The target was the lysozyme inhibitor LprI-like N-terminal domain-containing protein from Pseudomonas, and the sequence used may be just one domain of it. The site lay on helices and mixed hydrophobic side chains with polar and charged ones. The binder was a nanobody of 124 residues.

Target sequence: MMRCLAVLCAVVFSLHASAEDKYSAEYDACVEKSEGITSNLNDCNSKELALQNTRLNESYKAAIGALSDEQKTQLRDAQRLWVKYRDANCFMYYHFSGGTMDQINGAGCMLTMTIDRTEELKWFAETGE

Starting nanobody: QVQLQESGGGLVQPGGSLRLSCAASGRTAVFYTTGWFRQAPGKGREFVASITNVRGDTDYTDSVKGRFTISRDNAKNTMYLQMNNLKPEDTATYYCARHNWDLDTPDEEWYDHWGQGTQVTVSS

This is the structural model for those sequences.
């Protein structure tokens, strides 16, 4: 019984390295209070997207500040391509069915991709020093 | 693709005011930043101001701080530049520009979409 709990805890820690672990406490509380109502969920997602976009910007600026001039150019070019890819990819979700779930799925795409990129940019910032 | 249309340029005396408008049409991204750049004859294009869509964060070049105010009306998909206390050195073609990230940056290489420009002339 305790051996099964230890294995479960290790699996949970592995999952905590995912994008889900980087959502704000304010988002979690907002989603809980939403009662699953679409307009409330859209409001929660909009607020969280603004926060995660701020974290993305901070991580990009930190990475640029830590890199050589050649690496700065390479990262800027990569980041501009990444922004275009994210928008094109998440456009598929925003327009997939024409129904109300499209907005929620599109915001989920934006949040997940933005959080994952933020962590990658943090690695560039920390390692480039 | 988003398309941008500037309006509101013209001839004004020193100390006067103008309000530039940037109307956007076409596909709109979830996050974007809209900015104004200007180019005087024989000079490079320079950053003037930017505003992020979601947060409304603003940035200004030093020479216009306190005189210019950037704002947006998301319901009309329009961004504005209120220019007060205009000086002869403000004479330029003013360009509206947009990029699909919520980053208030003076780096024009970030901006993918550009209007055609509107002329502002400040002279007596």
């Amino acid at each position: 019984m305790m051996r099964c709990l230890a294995v479960l805890c290790a699996v949970v820690f592995s999952l905590h390295a995912s994008a889900e672990d980087k959502y704000s406490a304010e988002y979690d509380a907002c989603v809980e209070k939403s009662e699953g109502i679409t307009s409330n969920l859209n409001d929660c997602n909009s607020k969280e997207l603004a926060l995660q976009n701020t974290r993305l910007n901070e991580s990009y600026k930190a990475a640029i500040g830590a890199l050589s001039d050649e690496q700065k150019t390479q990262l800027r070019d990569a980041q501009r391509l990444w922004v275009k890819y994210r928008d094109a990819n998440c456009f598929m979700y925003y327009h997939f069915s024409g129904g109300t779930m499209d907005q929620i799925n599109g915001a989920g795409c934006m949040l997940t991709m933005t959080i994952d990129r933020t962590e990658e940019l943090k690695w560039f910032a920390e390692t480039g020093e | 693709q988003v398309q941008l249309q500037e309006s509101g340029g013209g001839l004004v005396q020193p100390g006067g005011s103008l309000r530039l408008s940037c109307a956007a049409s076409g596909r709109t991204a979830v996050f974007y930043t809209t900015g104004w750049f200007r180019q005087a004859p024989g000079k490079g294009r320079e950053f003037v101001a930017s505003i992020t869509n979601v947060r409304g964060d603003t940035d200004y070049t030093d020479s216009v701080k306190g005189r210019f105010t950037i704002s947006r009306d998301n319901a009309k998909n329009t961004m504005y530049l209120q220019m007060n206390n205009l000086k002869p050195e403000d004479t330029a073609t003013y360009y509206c520009a947009r990029h699909n990230w919520d980053l208030d940056t003076p780096d024009e290489e970030w901006y993918d979409h550009w209007g055609q420009g509107t002329q502002v002339t400040v002279s007596s």

Numbering runs sequentially along each chain rather than following an antibody scheme. All structures and outcomes here were computed, and none has been tested in the laboratory.

In the starting model, the nanobody's CDR1 loop rested against target L49, N53, F91, Y94 and M110, while CDR2 hydrogen-bonded to target T54. CDR3 placed W101 and W110 against the target surface around Y60, Q79 and V83, and its acidic residues paired with target R76, R80 and K84. This design served as the first lead.

## Mutant 1: position 99

Changing H to Q at position 99, in CDR3, was predicted to improve binding. Neither side chain made lasting contact with the target, but nearby binder D102 gained a side-chain hydrogen bond to target N57. The glutamine may have acted indirectly, by letting the loop settle differently. This mutant became the current lead.

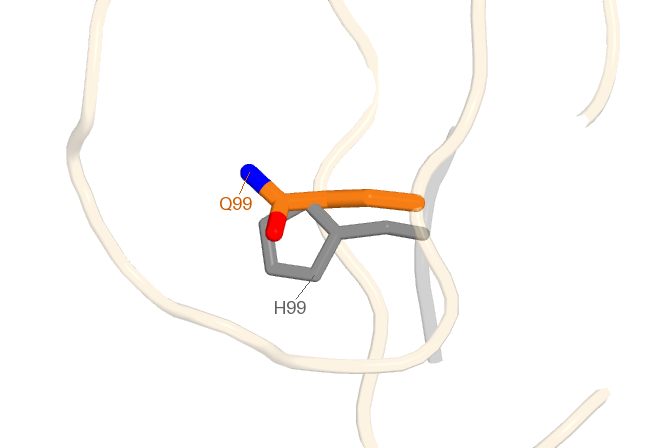
H to Q at position 99, with the old side chain gray and the new one orange; target residues, blue in these close-ups, are too distant to appear here. Each close-up shows one of several predicted models, with close polar atoms joined by dashes; only those that persist from model to model count as bonds in the text.

## Mutant 2: position 102

With D to G at position 102, predicted affinity was far lower. This CDR3 aspartate had hydrogen-bonded to target N53 and N57, and its backbone also bonded to N57. The mutant could not be placed reliably on the target. Glycine has no carboxylate to accept bonds from asparagine amides and also loosens a loop, either of which could explain the loss. The lead kept D102.

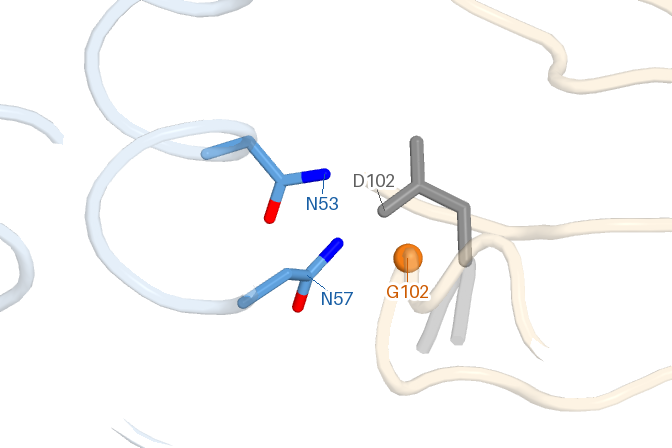
D to G at position 102, with target N53 and N57.

## Mutant 3: position 27

R to V at position 27, in CDR1, left predicted binding about the same. The long arginine had lain against target F91, which the shorter valine only grazed. That contact apparently counted for little in this design, and the change was not adopted.

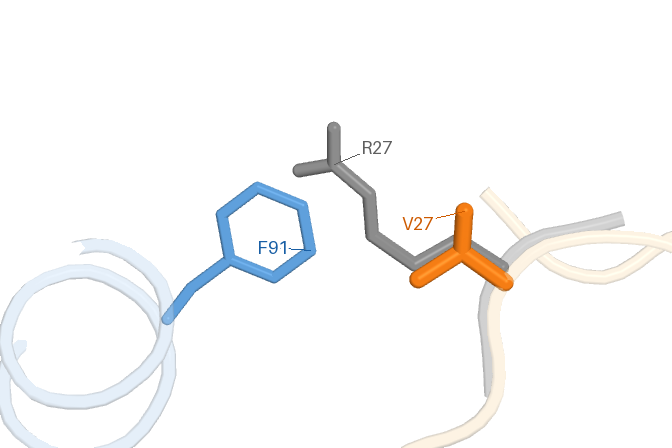
R to V at position 27, with target F91.

## Mutant 4: position 31

The change of F to I at position 31, in CDR1, came out ahead in the prediction. Phenylalanine had touched target L49, A50, N53 and M110, and isoleucine kept all but A50. A smaller, branched side chain may have fitted this largely hydrophobic patch more comfortably than a rigid ring. I31 was carried forward.

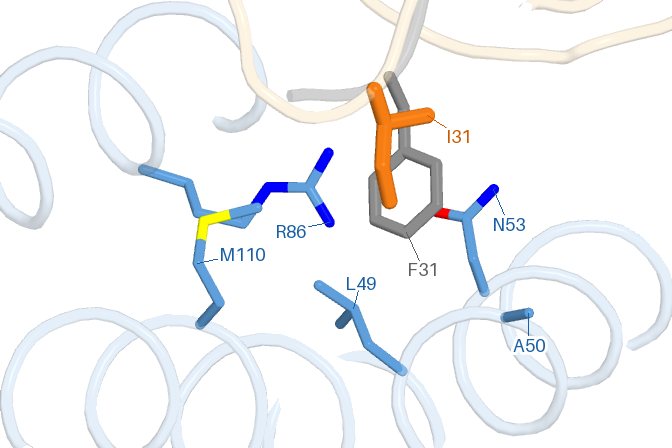
F to I at position 31, with target L49, A50, N53, R86 and M110.

## Mutant 5: position 100

Predicted affinity was higher after N to L at position 100, in CDR3. Asparagine had hydrogen-bonded to target D87, whereas leucine nestled against K84 and D87. Charged residues have carbon stems that a nonpolar neighbor can cover, which may explain why the trade paid off.

Binder R27 also gained a salt bridge to target D87, and binder D112 drew against target K84, although binder D102 lost its backbone bond to target N57. The mutant became the current lead.

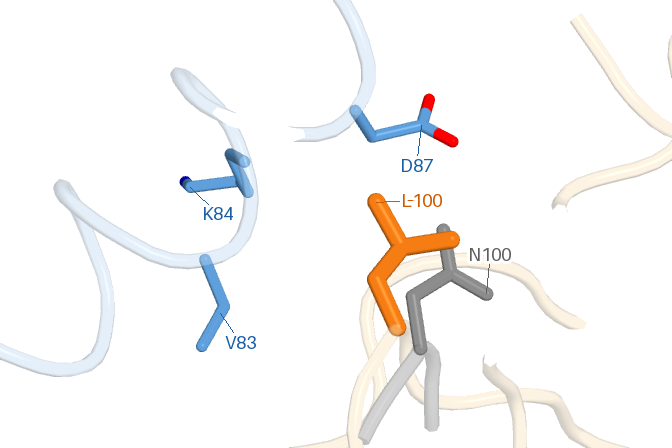
N to L at position 100, with target V83, K84 and D87.

## Mutant 6: position 31

Reverting I to F at position 31 was predicted to impair binding. The ring regained target A50, binder W101 added a hydrogen bond to target N53, and binder D112 formed a salt bridge with target R80. However, binder R27 lost its salt bridge and hydrogen bond to target D87, and binder V30 left target Y94. The bulkier residue seemed to disturb the rest of CDR1, so I31 stayed.

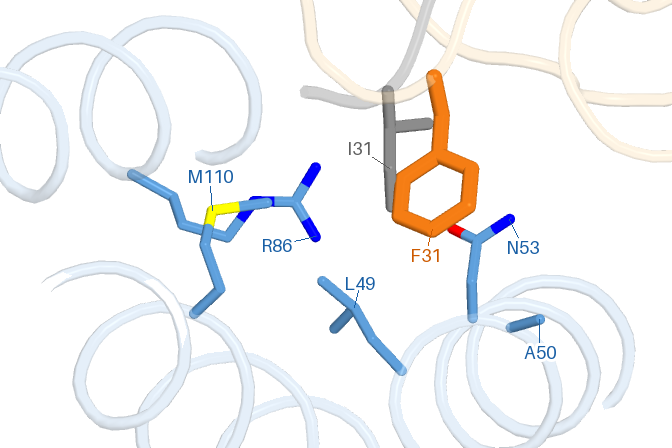
I to F at position 31, with target L49, A50, N53, R86 and M110.

## Mutant 7: positions 29 and 107

Together, A to S at position 29 and D to Y at position 107 were predicted to improve binding. In CDR1, alanine had only brushed target D87, while serine's hydroxyl hydrogen-bonded to it. In CDR3, D107 had already lost its initial salt bridge to target R76, and tyrosine made no lasting contact either.

Binder L103 gained contact with target N57 and K61, while binder E109 lost its salt bridge to target R76 and binder W110 left target Y60. The serine bond was a plausible contributor, but neither change was tested alone. Both entered the current lead.

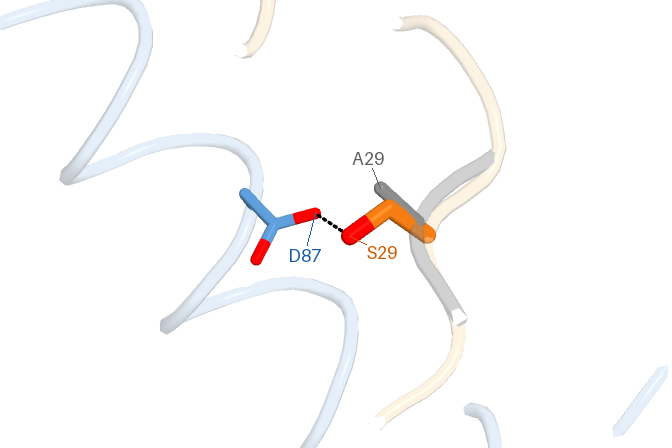
A to S at position 29, with target D87.

## Mutant 8: positions 100 and 101

Combining L to I at position 100 with W to F at position 101 put the design far behind in the prediction, with no dependable model of the complex. Leucine had covered target K84 and D87. Tryptophan had touched target L56, N57, Y60, Q79 and V83 and hydrogen-bonded to N57. Phenylalanine is smaller and lacks the indole NH, a possible cause, though this pair alone could not assign blame. Neither change was kept.

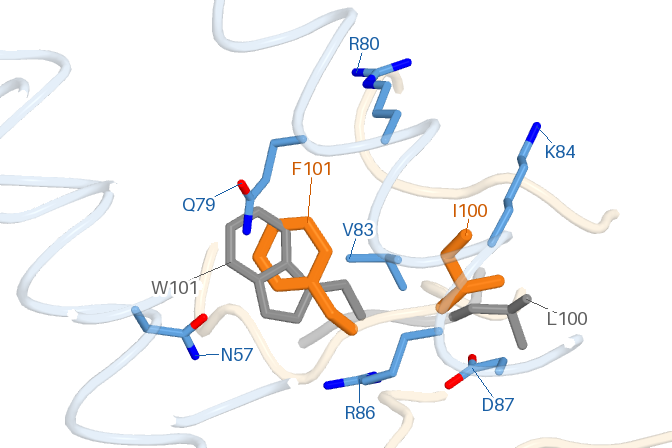
L to I at position 100 and W to F at position 101, with target N57, Q79, R80, V83, K84, R86 and D87.

## Mutant 9: positions 27 and 112

Predicted affinity was much lower with R to T at position 27 and D to A at position 112. Binder R27 had held target D87 through a salt bridge and a hydrogen bond to its backbone, besides touching F91. Threonine kept none of this. In CDR3, D112 had paired with target R80 and K84, whereas alanine only skimmed K84.

Binder S29 and V30 also lost their hold, and new contacts from binder L100 to target R86 and binder E109 to target R80 did not compensate. Removing charge pairs from both loops probably hurt, in unknown proportions. The lead was unchanged.

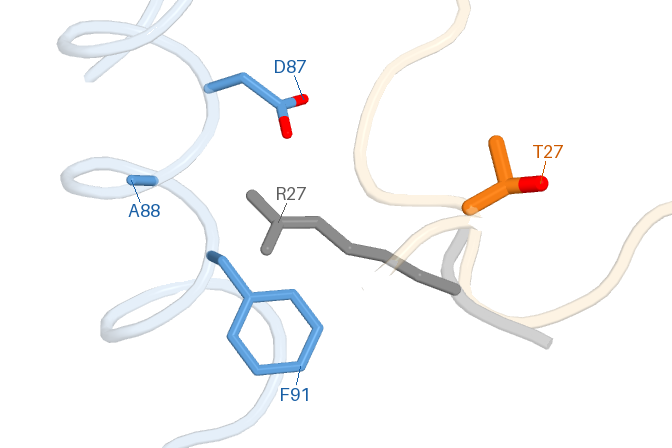
R to T at position 27, with target D87, A88 and F91.

## Mutant 10: position 100

On its own, L to I at position 100 came out behind in the prediction. Isoleucine kept target K84 and D87 and added V83. Binder D104 gained a salt bridge to target K61, while binder W110 lost target R76. These contacts did not clearly explain the result, though branching near the backbone may have suited the loop less well. L100 remained. The milder loss suggested that the change at 101 had contributed to mutant 8's larger one.

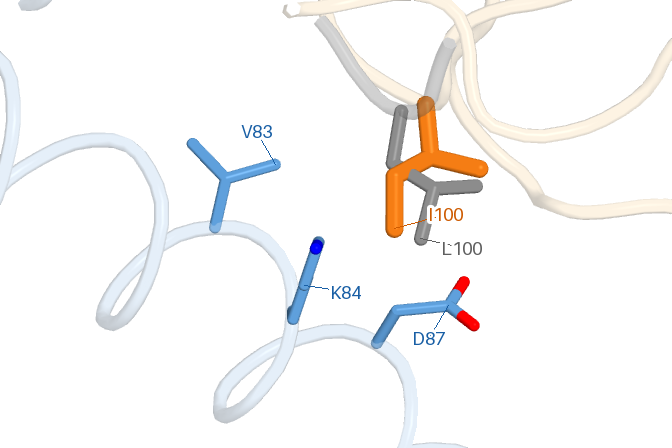
L to I at position 100, with target V83, K84 and D87.

## Mutant 11: positions 101 and 112

W to L at position 101, paired with D to H at position 112, was predicted to impair binding severely. No trustworthy arrangement of the complex emerged. Leucine lacks the broad ring and the hydrogen bond donor that tryptophan presented to target N57, and histidine lacks the negative charge that matched target R80 and K84. Either could have been responsible, and both were dropped.

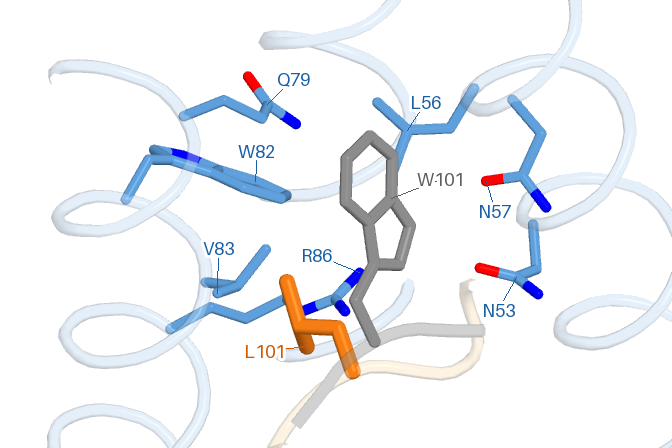
W to L at position 101, laid onto the earlier design's pose, with target N53, L56, N57, Q79, W82, V83 and R86.

## Mutant 12: position 31

I to F at position 31, now made in the lead carrying S29 and Y107, fell far behind in the prediction. Isoleucine had sat against target L49, N53 and M110, but with phenylalanine the nanobody's placement became uncertain. The direction matched mutant 6, and the greater size suggested that this lead had less tolerance for the ring. I31 was retained.

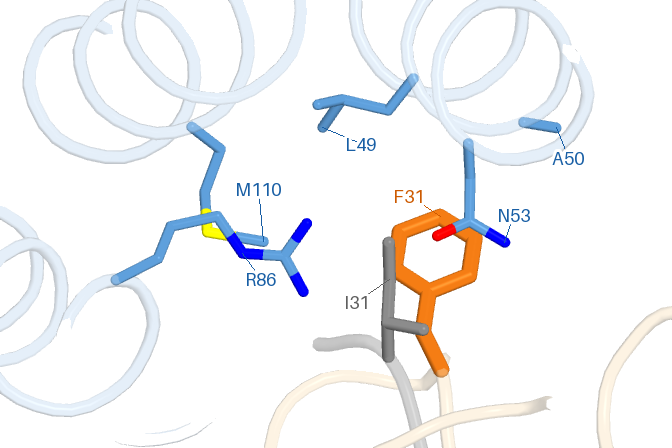
I to F at position 31, with target L49, A50, N53, R86 and M110.

## Mutant 13: position 109

After E to I at position 109, in CDR3, predicted affinity dropped steeply and no reliable complex was obtained. Glutamate's only steady contact had been a backbone hydrogen bond to target R80, which isoleucine could in principle also make, so the contacts did not explain the loss. Loop shape or the negative charge near the target's arginines may have mattered. E109 stayed.

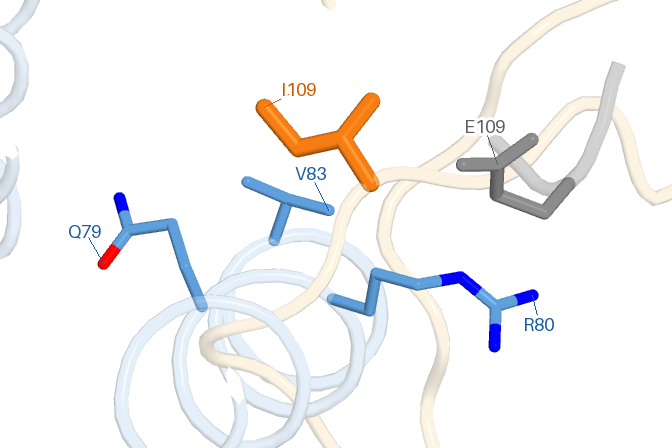
E to I at position 109, laid onto the earlier design's pose, with target Q79, R80 and V83.

## Mutant 14: position 29

S to D at position 29 was predicted to impair binding greatly. Serine had hydrogen-bonded to target D87, whereas aspartate brought a second negative charge close to it. Repulsion was the likely cause, and binder V30 and L100 also lost target M110 and K84, respectively. The lead kept its serine.

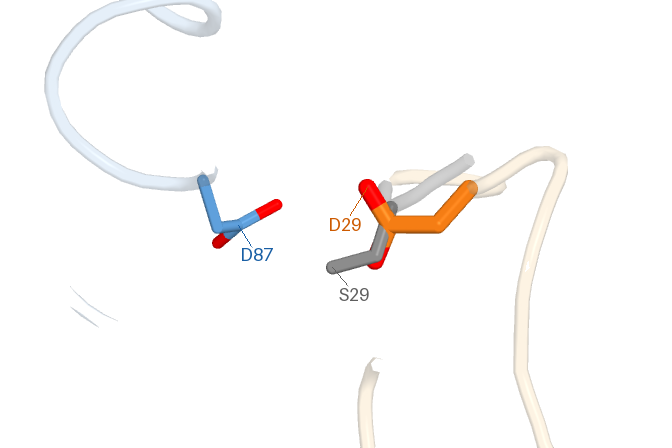
S to D at position 29, with target D87.

## Mutant 15: position 101

Predicted affinity was far lower for W to R at position 101, and the complex could not be modelled with confidence. Arginine can donate hydrogen bonds, but it is a poor substitute for a broad aromatic face against target L56, Y60 and V83. It also added positive charge to an already basic region. This single change pointed to the tryptophan's importance, and W101 remained.

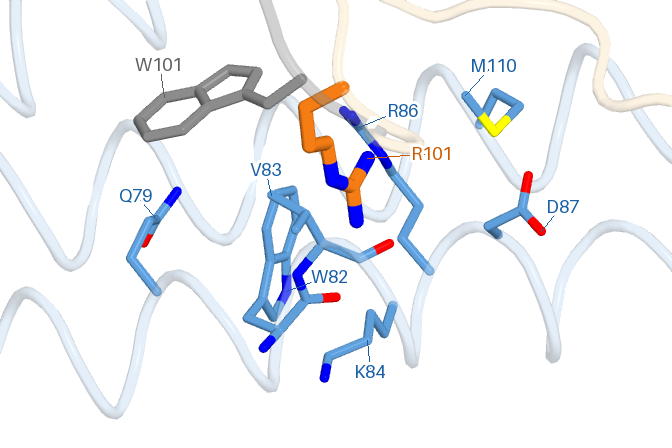
W to R at position 101, laid onto the earlier design's pose, with target Q79, W82, V83, K84, R86, D87 and M110.

## Mutant 16: positions 110 and 112

W to L at position 110 and D to E at position 112 together came out far behind in the prediction, leaving no credible binding geometry. Binder W110 had lain along target R76, Q79 and R80, where an aromatic ring can stack with arginines in a way leucine cannot. Glutamate preserved the charge of D112 but lengthened its reach toward target R80 and K84. Their effects could not be separated, and neither was adopted.

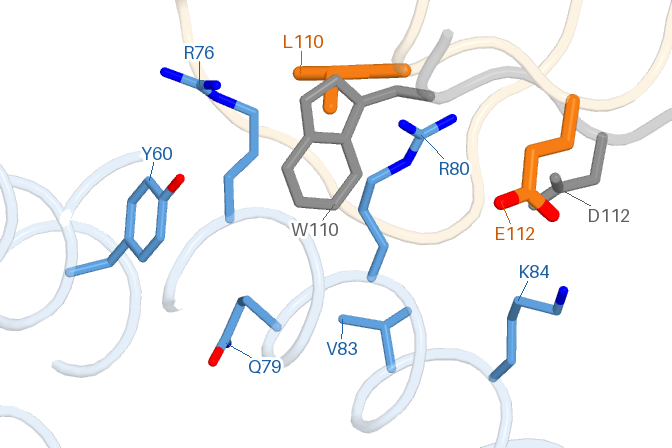
W to L at position 110 and D to E at position 112, with target Y60, R76, Q79, R80, V83 and K84.

## The resulting design

The best design overall was mutant 7, with a confidently modelled interface and far higher predicted affinity than the start. It carried A to S at position 29, F to I at position 31, H to Q at position 99, N to L at position 100 and D to Y at position 107.

Final nanobody: QVQLQESGGGLVQPGGSLRLSCAASGRTSVIYTTGWFRQAPGKGREFVASITNVRGDTDYTDSVKGRFTISRDNAKNTMYLQMNNLKPEDTATYYCARQLWDLDTPYEEWYDHWGQGTQVTVSS

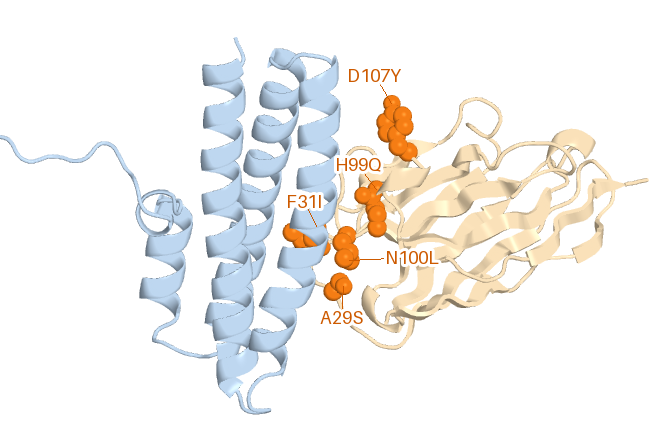
The final complex, with the target pale blue, the nanobody pale orange and the side chains that differ from the start as orange spheres.

## What the predictions favored

In CDR3, the predictions favored tryptophan at 101 against target L56, N57, Y60, Q79 and V83, and aspartate at 102 to bond with target N53 and N57. They preferred leucine at 100 over target K84 and D87, glutamine at 99 and glutamate at 109. Binder W110 and D112 complemented the target's basic stretch of R76, R80 and K84, though they were only ever changed alongside other residues.

In CDR1, they favored a compact hydrophobic isoleucine at 31 against target L49, N53 and M110. Target D87 was well matched by a small hydrogen bond donor at 29 and an arginine at 27, although that arginine had been replaceable before its salt bridge formed.

The predictions argued against an acid facing target D87, phenylalanine at 31, isoleucine at 100 or 109, glycine at 102, and giving up the tryptophan at 101.